The target is a DUF3224 domain-containing protein from the Terrabacteria group.

Target sequence: MTTTHATGTVASTSWEEAEYSEAEGHAKLTQAHVTNRYQGEIEGDGTLEYLMAYENDEHATFIGMERITGRLGGRSGSFVLQHHGTYHDGIVTGAWSVVSGSGRGELLQLSGAGGYRWEGRADGTMPFTLDYSLDEPA

Starting antibody Fv, numbered sequentially along each chain: VH: EVQLVQSGAEVKKPGESLRISCKGSGYIFTDYVISWVRQMPGKGLEWMGRIYISNSKINYSPSFQGHVTLSADKSISTAYLQWSSLKASDTAIYYCARGAVLWGGVLESWGQGTLVTVSS VL: DIQMTQSPSSLSASVGDRVTITCRASQSIRKYLNWYQQKPGKAPKLLIYAATSLQSGVPSRFSGRLSGTDFTLTISSLQPEDFATYYCQQFRRNSWTFGQGTKVEIK

Structure prediction before any mutation:
Amino acid sequence: MTTTHATGTVASTSWEEAEYSEAEGHAKLTQAHVTNRYQGEIEGDGTLEYLMAYENDEHATFIGMERITGRLGGRSGSFVLQHHGTYHDGIVTGAWSVVSGSGRGELLQLSGAGGYRWEGRADGTMPFTLDYSLDEPA
Amino acid sequence: EVQLVQSGAEVKKPGESLRISCKGSGYIFTDYVISWVRQMPGKGLEWMGRIYISNSKINYSPSFQGHVTLSADKSISTAYLQWSSLKASDTAIYYCARGAVLWGGVLESWGQGTLVTVSS
Amino acid sequence: DIQMTQSPSSLSASVGDRVTITCRASQSIRKYLNWYQQKPGKAPKLLIYAATSLQSGVPSRFSGRLSGTDFTLTISSLQPEDFATYYCQQFRRNSWTFGQGTKVEIK
């Protein structure tokens, strides 16, 4: 089994977030509809849904599902990433994994995990990693 | 190189309509937010509003809500600021500026400005 | 809206002087404040973002600092090209606001 290390950057190209539950003294819950542009060893677009739980304006926990369409390591197709992470004082720390069986096109056997960390950039880009494997060609 | 090129100066009379433009180049126009900023003669900067190009979502400053209209044409990478009926108090320089979606309030690149003069 | 109060409104200085401009927010904005430079007849130029981060291509004589709701822009050794008007701008919430500006003039 060979694991390939992919890196690059991602930037959100739209972000629509709405509260669906709030109360004074309780976590604010939101849903965010997000689109992303990937550059580097992932090249393509993502459509992402986050659920966010805010302890306060500077502390949140999130989960999400993202479908990416484009290329991974030169292979064309699509796949789904499951996200989870935290936002803490302007720093985003996320982990993701490939949803089993979600690969399409040249990515049918795709598995993998990785993450991202954002500490603030004026251009809105965030570095990512994905360590992935293709067990057998489709 | 990122560039925002605005339409030329305008001389108008009160009551006339006007649309000024801001054309982006050197980047993927639909990935960003365009803000508009007013500077009245001898005064400071005022944020008017923003448009998210990818989904056409618009947010206006409370001071400008209902007074101007923002729009964009993705096919020609151009954002617009529009008045249906100009007033003399609209005399100002108007800037467009680009920001990233998540930190759209960091106005990293600016157009050259469009002078709009409204007088009888 | 969050009000940004800049001081001074203007100042006179000589080449080589250390110049400090202050901006105070009417409520907490954490680090979500930018500084811009504007020369006559020109568009504003981003200098500092997120209170302390220097924009690419901006000289290191410019620096930003925050303490609570007070923000400062410092020019460590004023150069001839630094005579301009400086604006702070908050982006903490959905409605962004500028300070009224500080004009830096030749003494």

All structures, and all judgments of whether a change strengthens, weakens or preserves binding, are computed rather than measured.

Heavy-chain E108N gives a probable improvement in predicted binding over the starting design. The glutamate, in CDR-H3, only grazes target loop residues A122 and D123, whereas asparagine hydrogen bonds to the A122 backbone. A neutral amide plausibly suits this site because it can donate a hydrogen bond and places no negative charge beside D123. Although light-chain R92 loses its salt bridge to target D57, this mutant becomes the template, the design on which further changes are made.

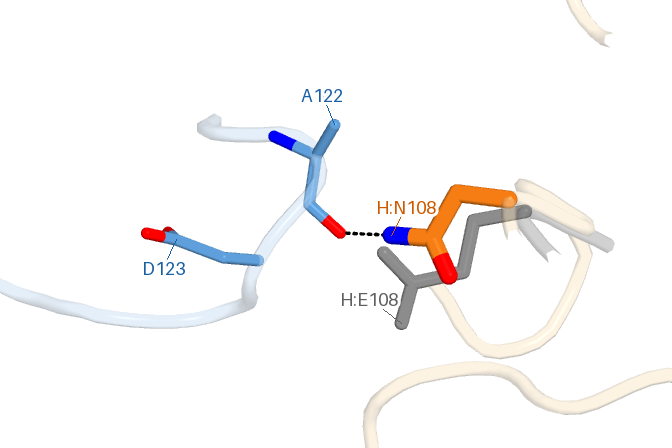
Heavy-chain E108N beside target A122 and D123, with the old side chain in gray, the new one in orange and target residues in blue. These views use one predicted model apiece and draw its polar contacts as dashes; the text counts only contacts that most of the models share.

The mutant combining heavy-chain Y52Q and light-chain R93Q is predicted to bind more tightly than the template. In CDR-H2, Y52 makes no persistent contact, but glutamine packs against target S14 and hydrogen bonds to the backbone of W15, both in a strand. Light-chain Q93, in CDR-L3, gives up the salt bridge to target D57, and heavy-chain N55 loses its hydrogen bond to target E16. The new strand contact is the likelier source of the gain, though neither change is tested alone. Both are carried forward.

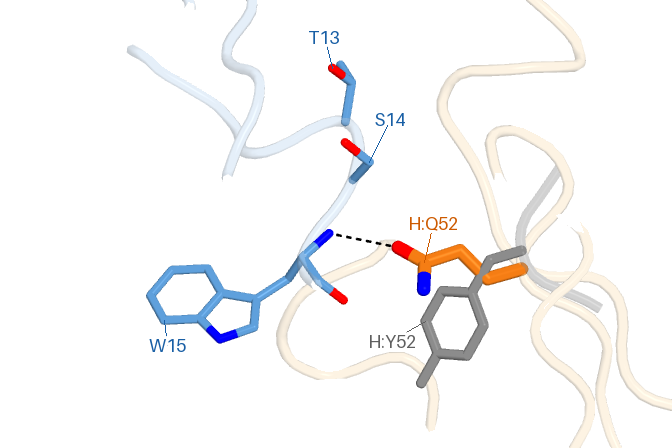
Heavy-chain Y52Q beside target T13, S14 and W15.

With light-chain Y49S, predicted binding suffers. This framework tyrosine lies against target R121 and A122, while the much smaller serine scarcely reaches A122. The salt bridge from light-chain R30 to target E58 also disappears. The ring appears to supply useful surface against the target loop, and the template keeps it.

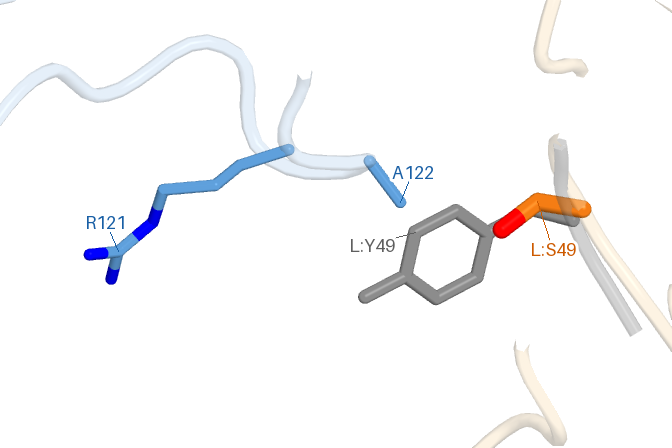
Light-chain Y49S beside target R121 and A122.

Were the binder to take on light-chain R30G, the expected result would be essentially no change in binding. This CDR-L1 arginine packs against and forms salt bridges with target E58 and D89, and also hydrogen bonds to the D89 backbone. Glycine retains none of this, so the contacts do not explain the outcome. Charge pairs exposed to water often contribute little, which may apply here. The template is unchanged.

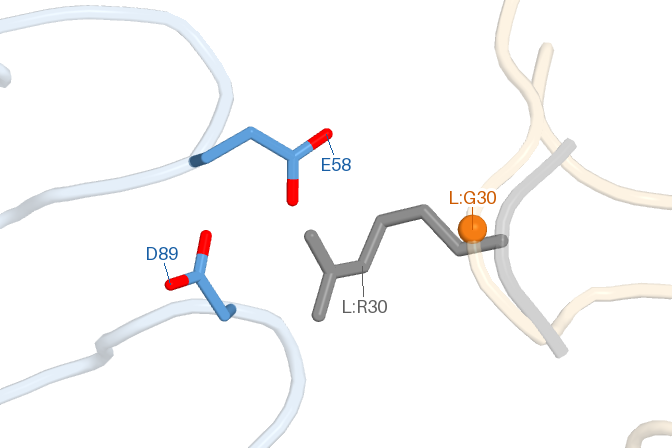
Light-chain R30G beside target E58 and D89.

For light-chain K31H, predicted affinity shows no clear departure from the template. The lysine, also in CDR-L1, hydrogen bonds to the backbone of target E119, whereas histidine merely brushes target D89. That bond seems dispensable, but the change offers no advantage and is not adopted.

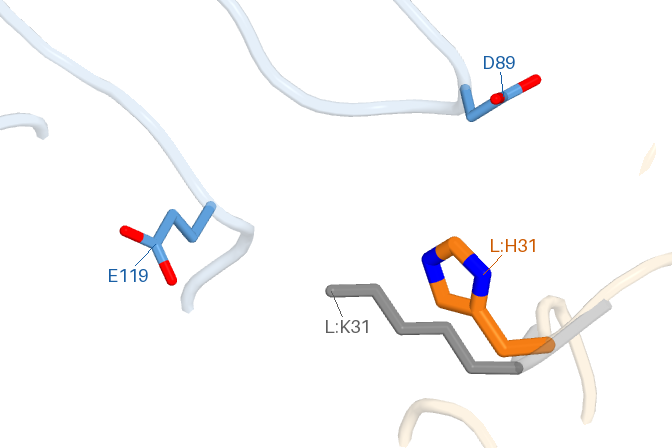
Light-chain K31H beside target D89 and E119.

Heavy-chain D31H, Q52Y and S54G together give a large predicted impairment. In the template, D31 of CDR-H1 packs against target T13 and pairs with target R37, while Q52 and S54 of CDR-H2 hydrogen bond to the backbone of target W15 and T13, respectively. The mutant cannot be placed reliably on the target, so its contacts are unknown. Disturbing three polar attachments around the same strand may be too much at once. All three changes are discarded.

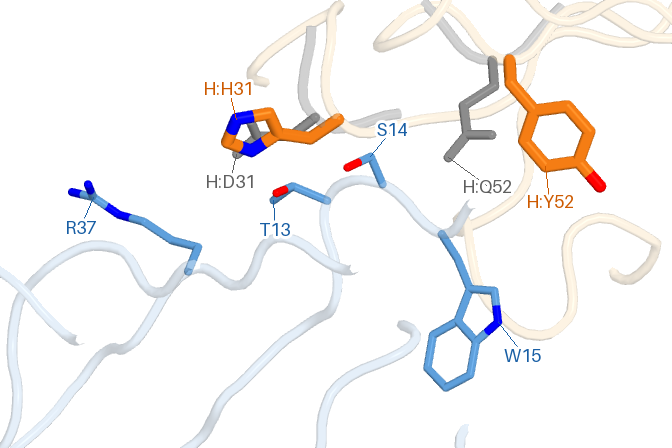
Heavy-chain D31H and Q52Y beside target T13, S14, W15 and R37.

The mutant carrying heavy-chain S54G and L102R with light-chain Q93R is predicted to bind more tightly than the template. In CDR-H3, L102 packs against target S12 and W15, and arginine keeps S12 while exchanging W15 for W118, perhaps because of its longer reach. Restored light-chain R93 packs against target D57 and regains that salt bridge. Heavy-chain G54 loses the hydrogen bond to target T13, suggesting that this loss alone does not account for the preceding result. Elsewhere, heavy-chain N55 gains packing against target S14, and light-chain Y49 loses it against target R121. The contributions cannot be separated, and all three changes enter the template.

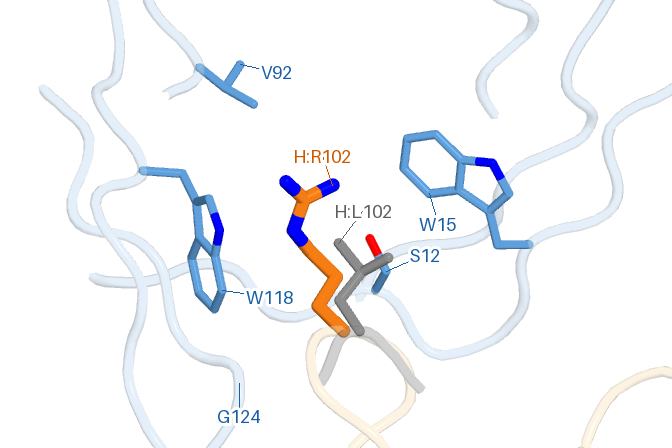
Heavy-chain L102R beside target S12, W15 and W118.

With heavy-chain D31G and R102K plus light-chain R30K, predicted binding suffers severely. Heavy-chain G31 loses the salt bridge to target R37 and only skims target S12 and T13, while K102 still packs against target S12 and W118 and adds W15. Light-chain K30 packs against target E58 without either salt bridge, and light-chain K31 loses its bond to target E119. Because both light-chain positions tolerated substitution earlier, suspicion falls on the heavy-chain changes, especially removal of the aspartate. The template stands.

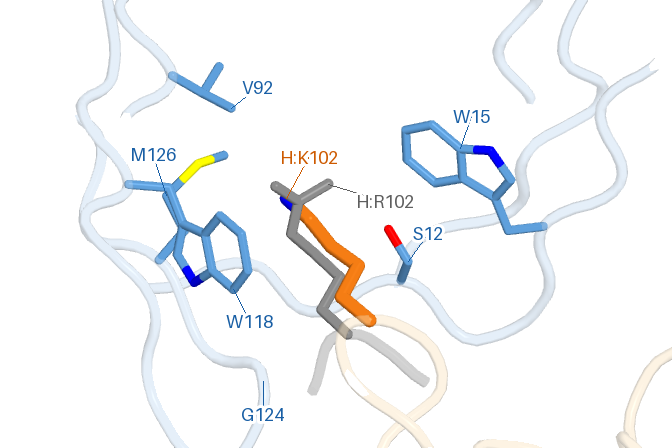
Heavy-chain R102K beside target S12, W15 and W118.

Were the binder to take on heavy-chain Q52N, N55E and R102Q, the expected result would be a major loss of binding. In the template these positions contact target S12, S14, W15 and W118, but the mutant yields no trustworthy model of the complex. Asparagine may be too short to reach the W15 backbone, E55 may be repelled by target E16, and Q102 lacks the length and charge of arginine. None of these explanations is tested separately, and no change is kept.

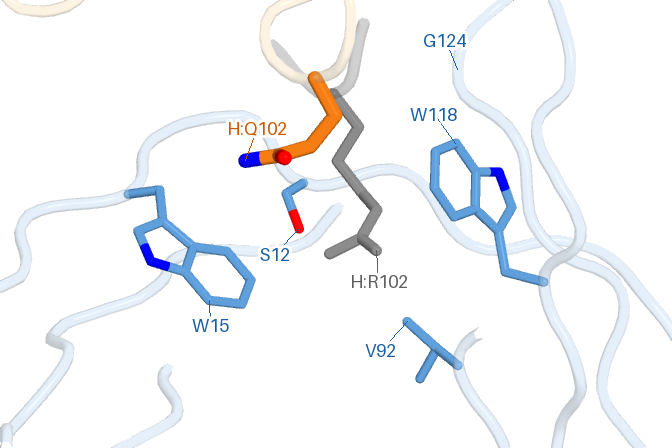
Heavy-chain R102Q beside target S12, W15 and W118.

For heavy-chain Q52M with A100I, predicted affinity declines steeply from the template. Methionine still packs against target S14 and W15 but has no amide to bond with the backbone. In CDR-H3, A100 lightly touches target A122, D123 and G124, and isoleucine packs against all three. Heavy-chain K57 gains a salt bridge to target E16, and light-chain Y32 a hydrogen bond to target Y87. However, heavy-chain R102 loses packing against target S12, heavy-chain W103 loses it against target R121, and light-chain K31 loses its bond to target E119. The missing amide, crowding by isoleucine, or both may be responsible, and the pair is rejected.

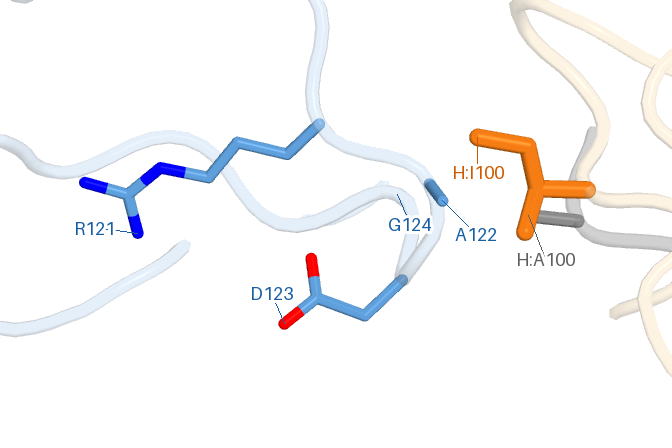
Heavy-chain A100I beside target A122, D123 and G124.

Heavy-chain G104P with light-chain R30G gives a predicted improvement. Neither glycine nor proline at heavy-chain 104 holds a stable contact, and light-chain G30 again forfeits the salt bridges to target E58 and D89. Heavy-chain V101 gains packing against target W15, heavy-chain R102 reaches target M126, and light-chain Y32 hydrogen bonds to target Y87, although light-chain R93 stops packing against target D57. Since R30G was neutral on an earlier template, the gain may come from proline stiffening CDR-H3 in a favorable shape. Both changes are carried forward.

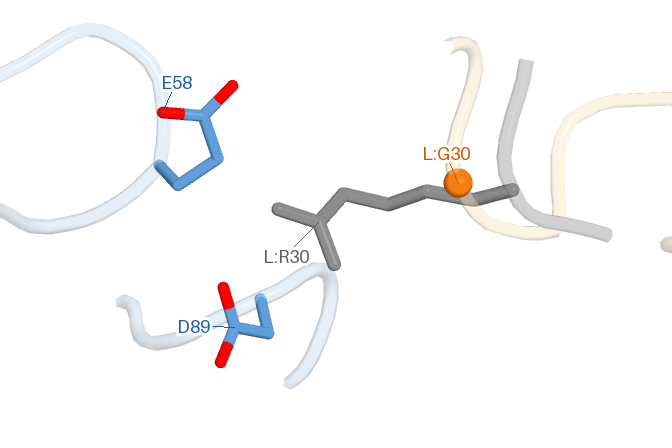
Light-chain R30G beside target E58 and D89.

The mutant with heavy-chain D31Q and R102S is predicted to bind far more loosely than the template. Glutamine preserves packing against target T13 but, being neutral, cannot form the salt bridge to target R37, which also loses its contact with heavy-chain I28. R102 hydrogen bonds to target S12 and packs against W118 and M126, and serine replaces all this with a bond to the target G124 backbone. New packing of light-chain K31 against target G90 apparently does not compensate. Either change could drive the decline, and neither is kept.

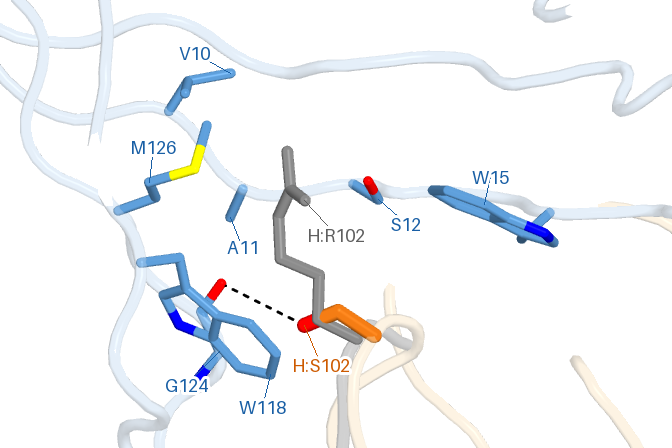
Heavy-chain R102S beside target S12, W118, G124 and M126.

With heavy-chain A100T and W103V, predicted binding suffers. Threonine packs against target D123 and G124, which alanine only grazes. W103 rests against target W118 and G120, while the smaller valine contacts W118 and A122. Heavy-chain V106 and N108 both lose their contacts with target A122, and light-chain Y49 loses packing against target R121. The two changes appear to unsettle the fit around this target loop, so the template is retained.

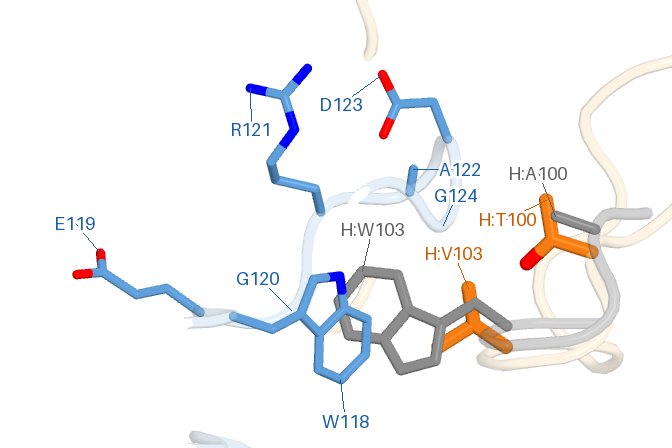
Heavy-chain W103V and A100T beside target W118, G120, A122, D123 and G124.

Were the binder to take on heavy-chain R102F and light-chain Y32I, the expected result would be weaker binding. Phenylalanine packs against target W15, V92 and W118 but gives up the M126 contact and the hydrogen bond to S12. In CDR-L1, isoleucine lacks the hydroxyl that bonds to target Y87 and makes no lasting contact. Heavy-chain N108 also loses its bond to target A122. Hydrophobic packing seems not to repay these polar losses, and neither change is adopted.

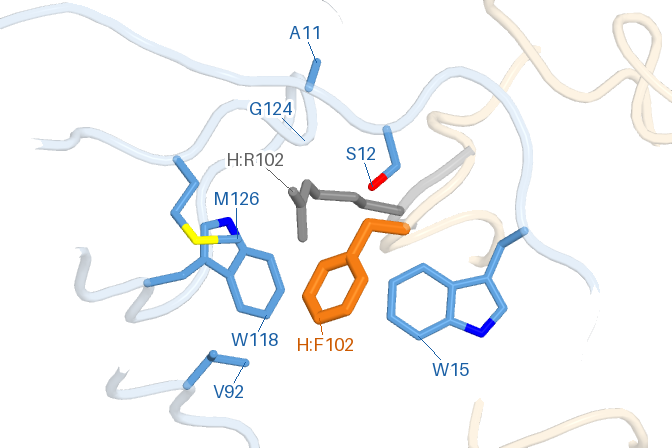
Heavy-chain R102F beside target S12, W15, V92, W118 and M126.

The best design is therefore the template established by heavy-chain G104P and light-chain R30G. It also carries heavy-chain Y52Q, S54G, L102R and E108N, with light-chain R93 restored. Its interface is modelled with confidence, and it is predicted to bind far better than the starting design.

Final sequence: VH: EVQLVQSGAEVKKPGESLRISCKGSGYIFTDYVISWVRQMPGKGLEWMGRIQIGNSKINYSPSFQGHVTLSADKSISTAYLQWSSLKASDTAIYYCARGAVRWPGVLNSWGQGTLVTVSS VL: DIQMTQSPSSLSASVGDRVTITCRASQSIGKYLNWYQQKPGKAPKLLIYAATSLQSGVPSRFSGRLSGTDFTLTISSLQPEDFATYYCQQFRRNSWTFGQGTKVEIK

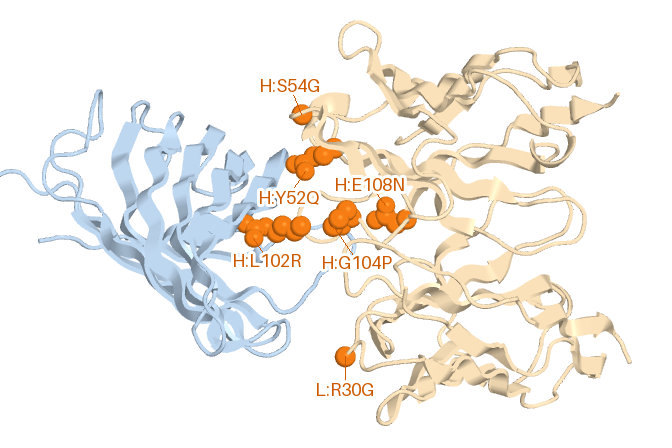
The final complex, with the target in pale blue, the binder in pale orange and side chains that differ from the start as orange spheres.

The predictions favor a binder that holds both the target strand from S12 to W15 and the segment from W118 to G124. On the strand side, they favor an acid at heavy-chain 31 facing target R37, glutamine at heavy-chain 52 for the target W15 backbone, and heavy-chain V101 packed along the strand. At heavy-chain 102 they favor arginine, which combines a hydrogen bond to target S12 with packing against W118 and M126. Around the second segment, they favor aromatic rings at heavy-chain 103 and light-chain 49, a neutral amide at heavy-chain 108 for the target A122 backbone, and a small residue at heavy-chain 100, with proline at heavy-chain 104 possibly supporting the CDR-H3 shape.

Light-chain Y32 adds a hydrogen bond to target Y87, and light-chain R92 and R93 pair with target E58 and D57, while the contacts of light-chain 30 and 31 appear optional. The predictions disfavor removing the heavy-chain 31 charge, shrinking the aromatic residues, enlarging heavy-chain 100, and trading hydrogen bonds for hydrophobic bulk. Most of these preferences are inferred from combined changes, and only heavy-chain 108 and light-chain 30, 31 and 49 are tested alone.